User: What chemical problem does this site on the ribonuclease P protein component from Bacteroidota pose for a minibinder?
Target: MERPLSAVPDQQFPKRERLTSKKKIEELFKKGSSVYLYPFRLQYLPGPPADDARPEVLFSVSKRYFKRAVDRNLIRRRLREAYRTSRAELLGGVPPAKLPACVAFVYTAKEPLAFDLLKKKLILVWQRMLLQEEPPKSSSK
Starting binder: QKLSDEEKVKKFVDRYLEKVPGMSKKEANMYGNAMISFFEYLADKGELDEFIAKVKENGPEEAVEELMEVTGMSEEEAREAVKGFDPELLEELQ

Co-folded model of the target and the binder:
């Protein structure tokens, strides 16, 4: 018996899943790993996640290409929706030890992209991140 | 005759470690993965062959601006990433 998707429409992105700590964000971008698949750069730190086996997540949209805050907020909202509606697929069947502790989705496109494309690319870049999580000897440094 | 993504990343990693003193294996892996994703983007647009030809003719600095635009790297990161480019490696990616 498959459980239904855990996301509730009125709790699309709960506070505990939001990456907001300035120090964690700095660590993420200075020491984290990157995975790239247009229109995303995924920056992540290895897991497991601390709470409910769910990573803390950040969505970043550049002021360079989107000068108006309303445009950036629209894109972030669409990215959150793509993540929320994909979360069961992203986490399903993945042991918590293989999930990252936190992730930043950095949007690199110069224009808004269609929602279905965003969702498809988001799933693919996440899967690529999970495959990259393997290297045990990257610990030297 | 196509290399797998893992084989391509390894070739970039080896090149970075050979050519860039002080670059860590972690950095080399991140840049190698970025390069493969960037070339996939170009291939999907049908622009890969033209791009490789321009880099081979004009040098690796030719790639910096487009790499920044596609991947979201800083200029500093992109300049480090292009240090792994050489003509033989780029030919193998075609």
């Amino acid at each position: 018996m498959e459980r239904p998707l855990s996301a509730v429409p009125d709790q699309q992105f709960p506070k505990r899943e939001r990456l907001t700590s300035k120090k964690k964000i700095e660590e993420l971008f200075k020491k984290g790993s990157s995975v790239y698949l247009y229109p995303f750069r995924l920056q992540y730190l290895p897991g497991p996640p601390a709470d409910d086996a769910r990573p803390e997540v950040l969505f970043s949209v550049s002021k360079r290409y989107f000068k108006r805050a309303v445009d950036r907020n629209l894109i972030r909202r669409r990215l959150r929706e793509a993540y929320r509606t994909s979360r069961a697929e992203l986490l399903g069947g993945v042991p918590p030890a293989k999930l990252p502790a936190c992730v930043a989705f950095v949007y690199t496109a110069k224009e808004p992209l269609a929602f279905d494309l965003l969702k498809k690319k988001l799933i693919l870049v996440w899967q690529r991140m999970l495959l990259q999580e393997e290297p045990p000897k990257s610990s030297s440094k | 005759q196509k290399l797998s993504d893992e084989e391509k990343v390894k070739k970039f990693v080896d090149r970075y470690l050979e050519k860039v003193p002080g670059m860590s294996k972690k950095e080399a892996n991140m840049y190698g993965n970025a390069m493969i994703s960037f070339f996939e983007y170009l291939a999907d647009k049908g622009e890969l062959d033209e791009f490789i030809a321009k880099v081979k003719e004009n040098g690796p600095e030719e790639a910096v601006e487009e790499l920044m635009e596609v991947t979201g790297m800083s200029e500093e990161e992109a300049r480090e990433a292009v240090k792994g480019f050489d003509p033989e490696l780029l030919e193998e990616l075609q």

Model: The site mixes aromatic and aliphatic side chains with lysines and arginines. A binder has to cover greasy surface while leaving the charges either paired or in water, and the starting design has no reliable pose there. All structures and binding effects here are computed estimates that no experiment has tested.

User: What does Thr71→Trp do in the binder's fourth helix?

Model: It scores below the starting design. Tryptophan offers much more surface to bury, but neither version settles on the target, so contacts cannot explain the difference.

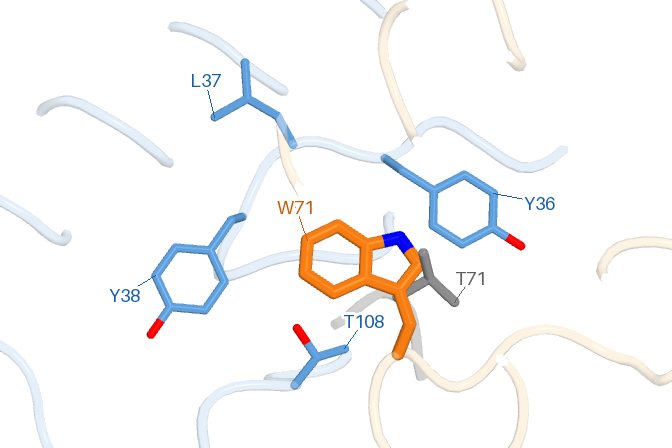
Thr71→Trp near target Tyr36, Leu37 and Tyr38, with the old side chain gray, the new one orange and the target's residues blue. In every panel, a dashed line is a polar contact in that particular model; a bond that most other predictions lack is treated as absent in the text.

User: What about Asn33→Tyr in the second helix with Glu77→Leu in the fifth?

Model: The pair is predicted to impair binding. Both changes make the surface more hydrophobic, yet no dependable pose emerges.

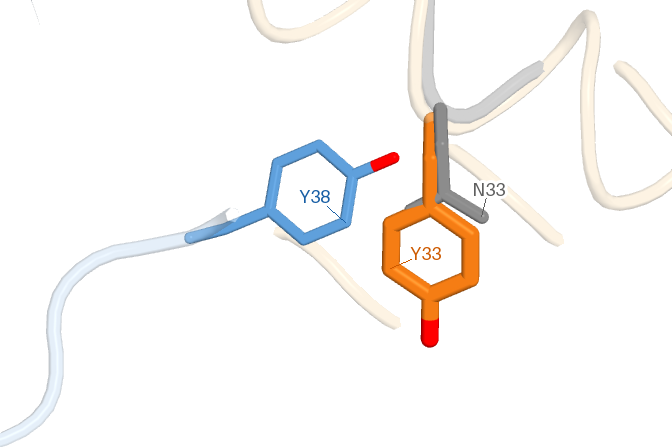
Asn33→Tyr near target Tyr38, with the old binder laid onto the new pose.

User: And Lys83→Leu in the fifth helix with Asp86→Tyr in a loop?

Model: Computed binding goes down. Two charges give way to uncharged side chains, but the placement stays uncertain. The starting design remains the running best.

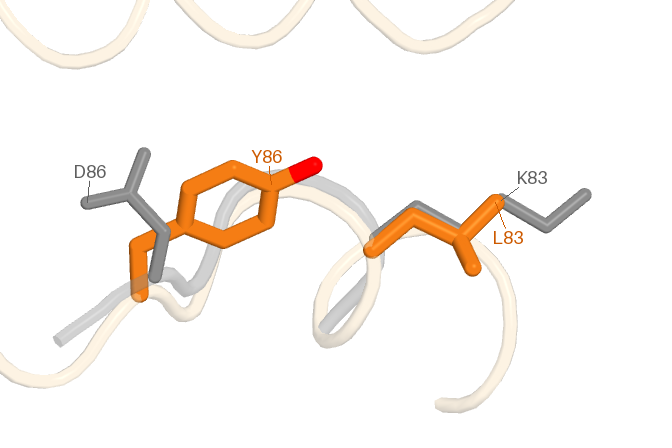
Lys83→Leu and Asp86→Tyr, with no target residue close enough to draw.

User: How does Asn29→Leu fare in the second helix?

Model: This mutant is predicted to bind more tightly and becomes the running best. A credible pose appears, with Leu29 just grazing target Gln132. That contact seems too light to explain the gain. Leucine favors a helix more than asparagine does, so it may steady this part of the binder.

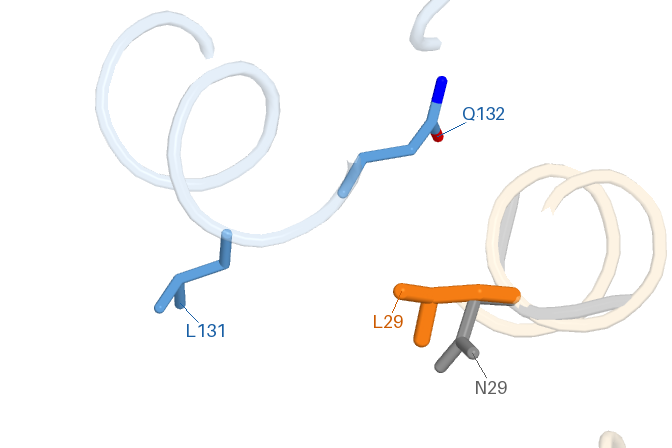
Asn29→Leu beside target Leu131 and Gln132.

User: Along the same helix, what happens with Asn33→Gln?

Model: It is expected to reduce affinity, so Asn33 stays. Asparagine brushes target Tyr36 and Arg128, and the longer glutamine also reaches Gln132. Meanwhile, binder Lys26 stops packing against Gln132, so the extra reach may cost a neighbor its contact.

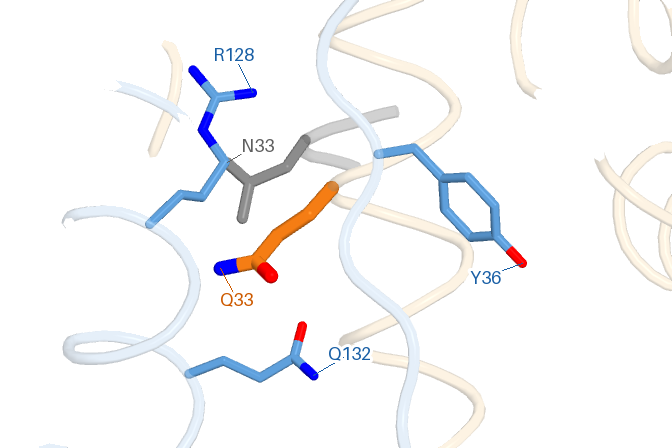
Ast33's replacement by glutamine, Asn33→Gln, near target Tyr36, Arg128 and Gln132.

User: What about Ile36→Phe with Ser37→Gly, also in that helix?

Model: Computed binding goes up, and both changes carry forward. Ile36 has no lasting contact, whereas Phe36 lightly meets target Arg128. Ser37 packs against target Leu37 and hydrogen-bonds to the backbone of Tyr38, while Gly37 only skims Tyr38.

Elsewhere, binder Ala34 gains a backbone-to-backbone hydrogen bond with target Tyr36, binder Glu77 packs against that tyrosine, and binder Glu40 forms a salt bridge with target Lys121. Glycine may let the helix sit closer, though neither change is tested alone.

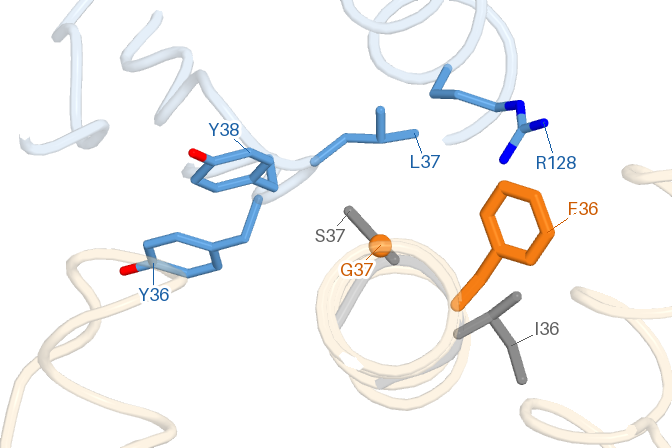
Ile36→Phe and Ser37→Gly with target Tyr36, Leu37, Tyr38 and Arg128.

User: What does Asp44→Glu do, further along the second helix?

Model: It scores far below the running best. Aspartate has no steady partner, and the longer glutamate forms a salt bridge with target Lys121. But the pose shifts: binder Glu40 pairs with target Arg128, binder Lys26 loses Gln132 and Glu133, and binder Met30 leaves Tyr36. The new ion pairs apparently fail to repay the rearrangement.

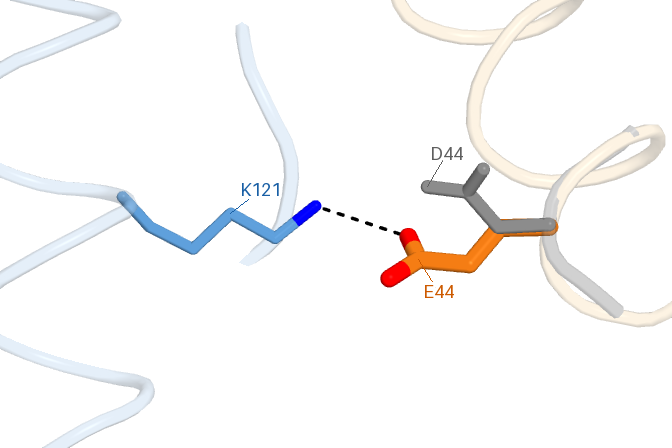
Asp44→Glu beside target Lys121.

User: And Lys26→Tyr with Glu40→Trp?

Model: Predicted binding is much weaker, and the pose becomes unreliable. In the running best, Lys26 hydrogen-bonds to target Ser33, packs against Gln132 and pairs with Glu133, while Glu40 pairs with target Lys121. Aromatic rings cannot reproduce those salt bridges, although either change could be responsible.

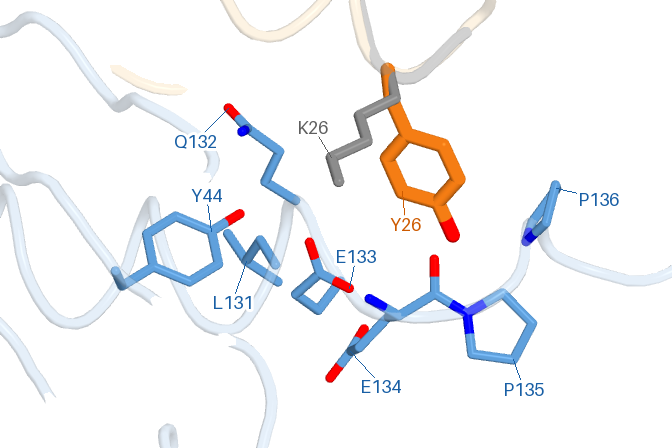
Lys26→Tyr on the earlier pose, near target Gln132, Glu133 and Glu134.

User: How about Glu40→Lys with Thr71→Ser?

Model: These are expected to reduce affinity sharply, and no clear pose remains. Lysine puts a positive charge where glutamate pairs with target Lys121, and serine lacks the methyl group of Thr71, which rests against target Tyr36. Repulsion and lost packing are both plausible causes.

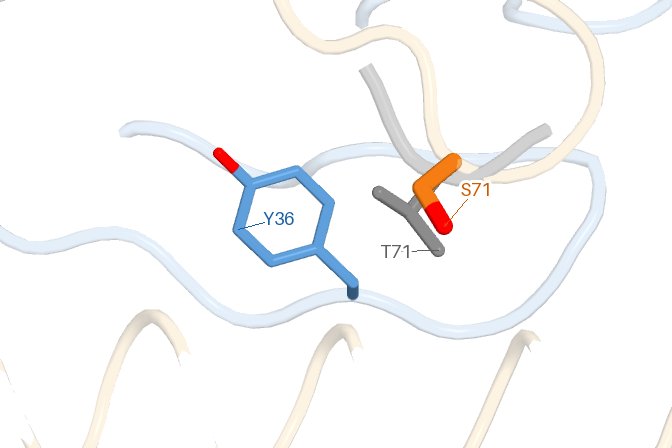
Thr71→Ser beside target Tyr36.

User: What comes of Met30→Lys with Tyr41→Glu, both in the second helix?

Model: Computed binding drops steeply, and the binder loses its defined placement. Met30 lies against target Ser34 and Tyr36, and Tyr41 against target Tyr38. Charged replacements probably suit these patches poorly, since burying a charge means stripping away its water.

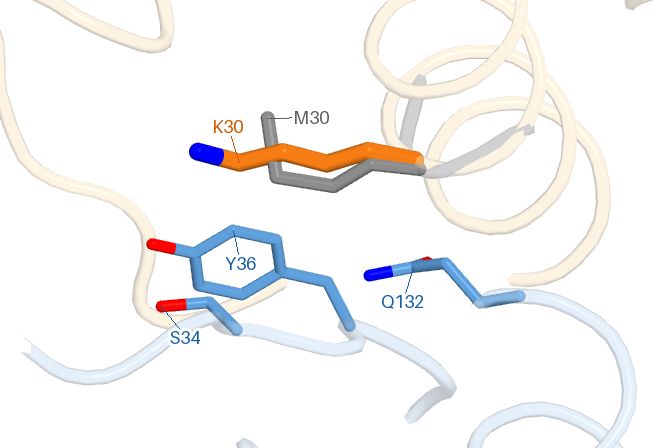
Met30→Lys on the earlier pose, with target Ser34, Tyr36 and Gln132.

User: And Tyr41→Lys with Leu90→Met in the sixth helix?

Model: This mutant scores well below the running best and has no trustworthy pose. Leu90 makes no steady target contact, so suspicion falls on removing the ring that packs against target Tyr38.

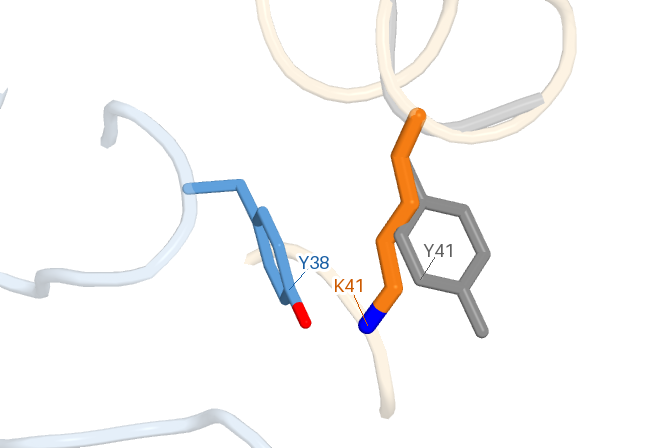
Tyr41→Lys on the earlier pose, beside target Tyr38.

User: What if Tyr41→Lys comes with Asp49→Glu in the third helix?

Model: It is predicted to bind much more weakly, again without a settled pose. Asp49 also lacks a regular target partner. Losses with either charge at position 41 suggest that the aromatic packing matters, though each comes with a second change.

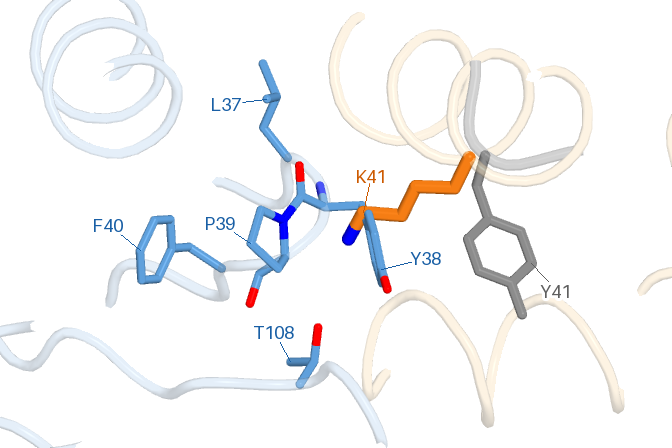
Tyr41→Lys on the earlier pose, near target Leu37, Tyr38 and Phe40.

User: What does Glu6→Lys do in the first helix?

Model: It is predicted to impair binding severely, and the pose is no longer dependable. Glu6 only brushes target Arg128, but in this arrangement a lysine could bring two positive charges together.

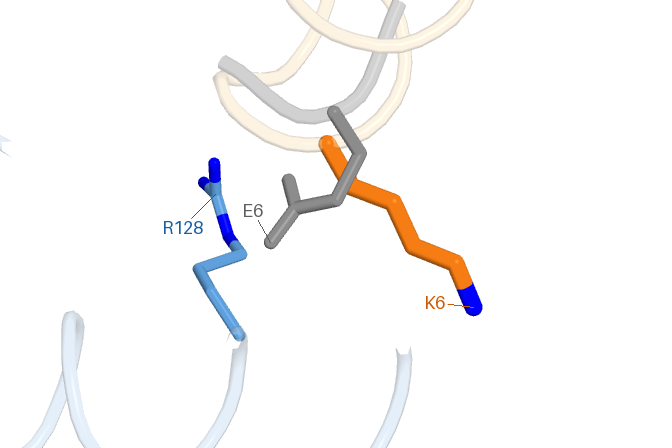
Glu6→Lys on the earlier pose, near target Arg128.

User: How do Lys25→Phe in the second helix and Glu69→Trp in the fourth fare?

Model: Computed binding is about level, so neither is kept. Position 25 has no steady contact either way. Trp69 trades glutamate's salt bridge with target Lys110 for packing against Tyr38, Tyr65 and Lys110, plus a hydrogen bond to the Thr108 backbone.

The pose shifts, pairing binder Asp5 with target Arg128 and moving binder Lys26 from its former partners to the target's Lys31 backbone. Gains and losses seem to cancel.

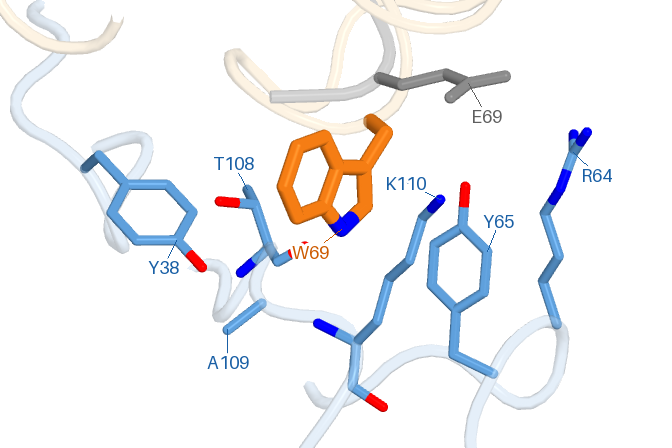
Glu69→Trp among target Tyr38, Tyr65, Thr108 and Lys110.

User: What about Met30→Lys with Leu42→Ile?

Model: The pair is expected to reduce affinity greatly. Lys30 only grazes target Tyr36, where methionine packs against both it and Ser34. Position 42 has no steady contact before or after. The binder shifts and gains polar contacts elsewhere, but these apparently do not make up for the lost packing and the displaced Lys26.

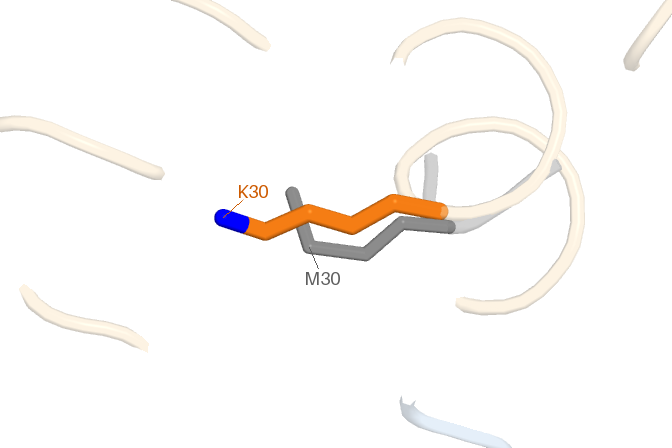
Met30→Lys, with the old binder laid onto the new pose and no target residue close enough to draw.

User: And Lys25→Tyr with Ala34→Phe?

Model: Computed binding falls a long way. Tyr25 finds target Pro136, where lysine has no partner, and Phe34 spreads over target Ser34, Val35, Tyr36 and Arg41. However, alanine's backbone hydrogen bond with Tyr36 disappears, the pose shifts, and binder Lys26 loses its partners. The ring may be too bulky for so close an approach.

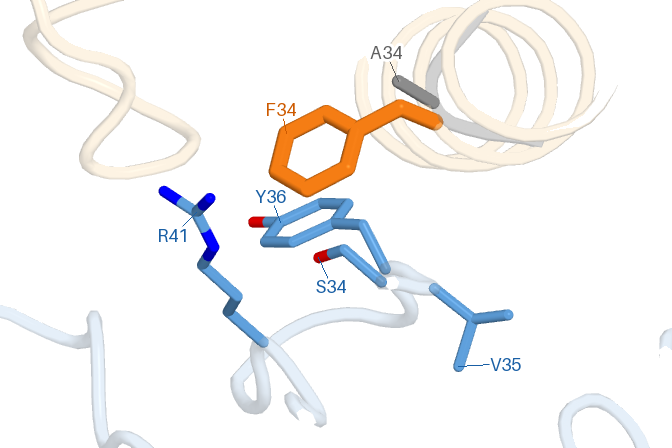
Ala34→Phe with target Ser34, Val35, Tyr36 and Arg41.

User: What happens when Asp44→Glu and Thr71→Trp come together?

Model: This mutant scores above the running best and replaces it. Glu44 bridges to target Lys121, which aspartate does not. Trp71 covers target Tyr36, Leu37 and Tyr38, where threonine meets only Tyr36. As the pose shifts, binder Asp5 pairs with target Arg128, Asn33 packs against Val35, and Lys26 exchanges its old partners for the Lys31 backbone.

Asp44→Glu alone scores far lower on the same design, so tryptophan appears to make the difference, perhaps by anchoring the shifted pose. Its own earlier loss comes in a binder with no settled pose to reinforce.

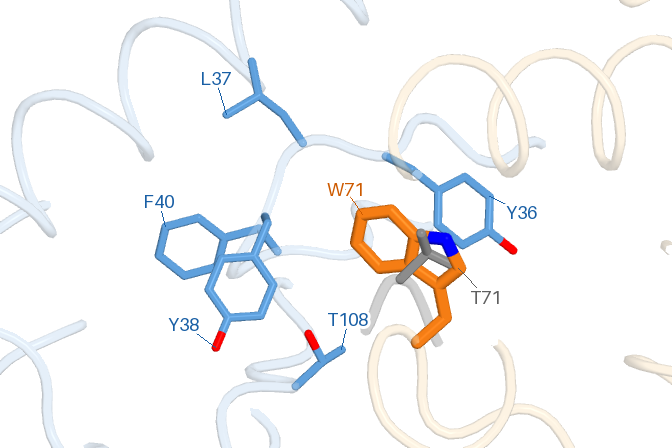
Thr71→Trp against target Tyr36, Leu37 and Tyr38.

User: What about Ala34→Glu with Met68→Phe in the fourth helix?

Model: They are predicted to weaken binding greatly, leaving no reliable pose. Ala34 packs against target Tyr36, and the backbone of Met68 hydrogen-bonds to target Arg64. As with phenylalanine, a larger residue at 34 may not fit, but the change at 68 could also contribute.

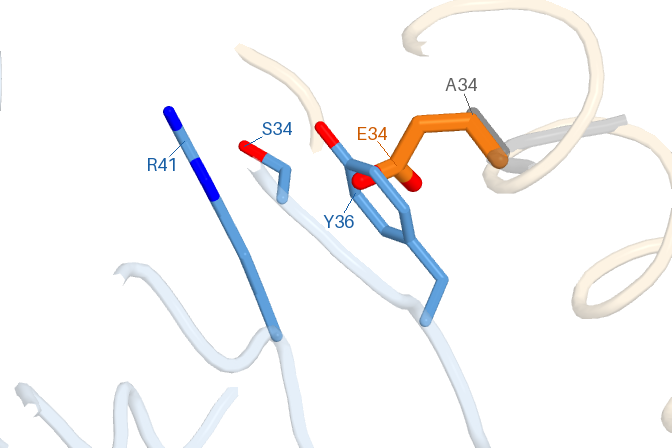
Ala34→Glu on the earlier pose, near target Ser34, Tyr36 and Arg41.

User: And Glu6→Lys with Lys10→Gln in the first helix?

Model: The pair is expected to enhance affinity, and both are kept. In this pose Glu6 just touches target Leu131, whereas Lys6 hydrogen-bonds to the backbone of target Glu134. Position 10 has no steady contact either way.

The contrast with the earlier Glu6→Lys mutant may reflect the shifted pose, in which position 6 no longer touches Arg128. Removing the nearby positive charge of Lys10 could help too.

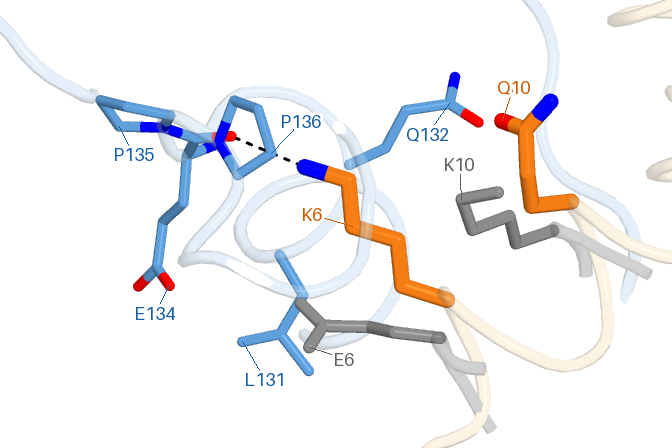
Glu6→Lys and Lys10→Gln near target Leu131, Gln132 and Glu134.

User: Which design is best overall?

Model: That last mutant, which scores far above the start and has a confidently predicted interface. It carries Glu6→Lys, Lys10→Gln, Asn29→Leu, Ile36→Phe, Ser37→Gly, Asp44→Glu and Thr71→Trp.
Final binder: QKLSDKEKVQKFVDRYLEKVPGMSKKEALMYGNAMFGFFEYLAEKGELDEFIAKVKENGPEEAVEELMEVWGMSEEEAREAVKGFDPELLEELQ

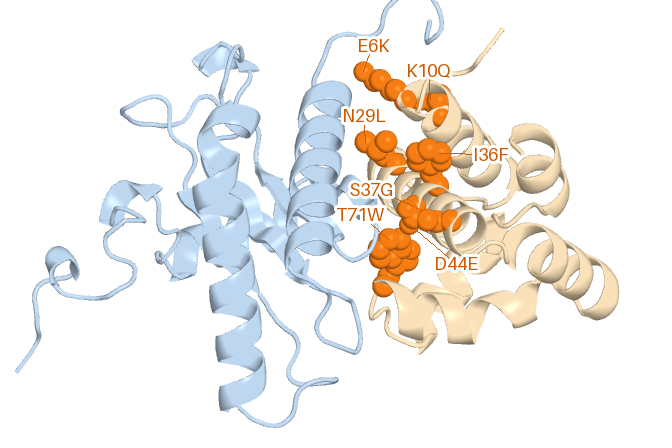
The whole final complex, with the target pale blue, the binder pale orange and the side chains that differ from the start as orange spheres.

User: So what does this target want from a binder?

Model: The predictions favor hydrophobic cover for the target's Tyr36, Leu37 and Tyr38, supplied by binder Trp71, Tyr41 and Val70, with a small alanine at 34. They also favor acids facing the target's positive charges: Asp5 and Glu40 at Arg128, Glu44 at Lys121, and Glu69 at Lys110. Binder Phe36 packs against Arg128, Asn33 hydrogen-bonds to Gln132, and Lys6 and Lys26 bond to the target's backbone. Leucine at 29 and glycine at 37 accompany predicted gains despite little direct contact.

The predictions disfavor lysine at binder position 30, charges at 41, bulk at 34, glutamine at 33 and loss of the acid at 40, though most of that evidence comes from paired changes. Glu44 and Lys6 are favored only in the later designs that carry Trp71, so a charge here has to be judged together with the pose and packing around it.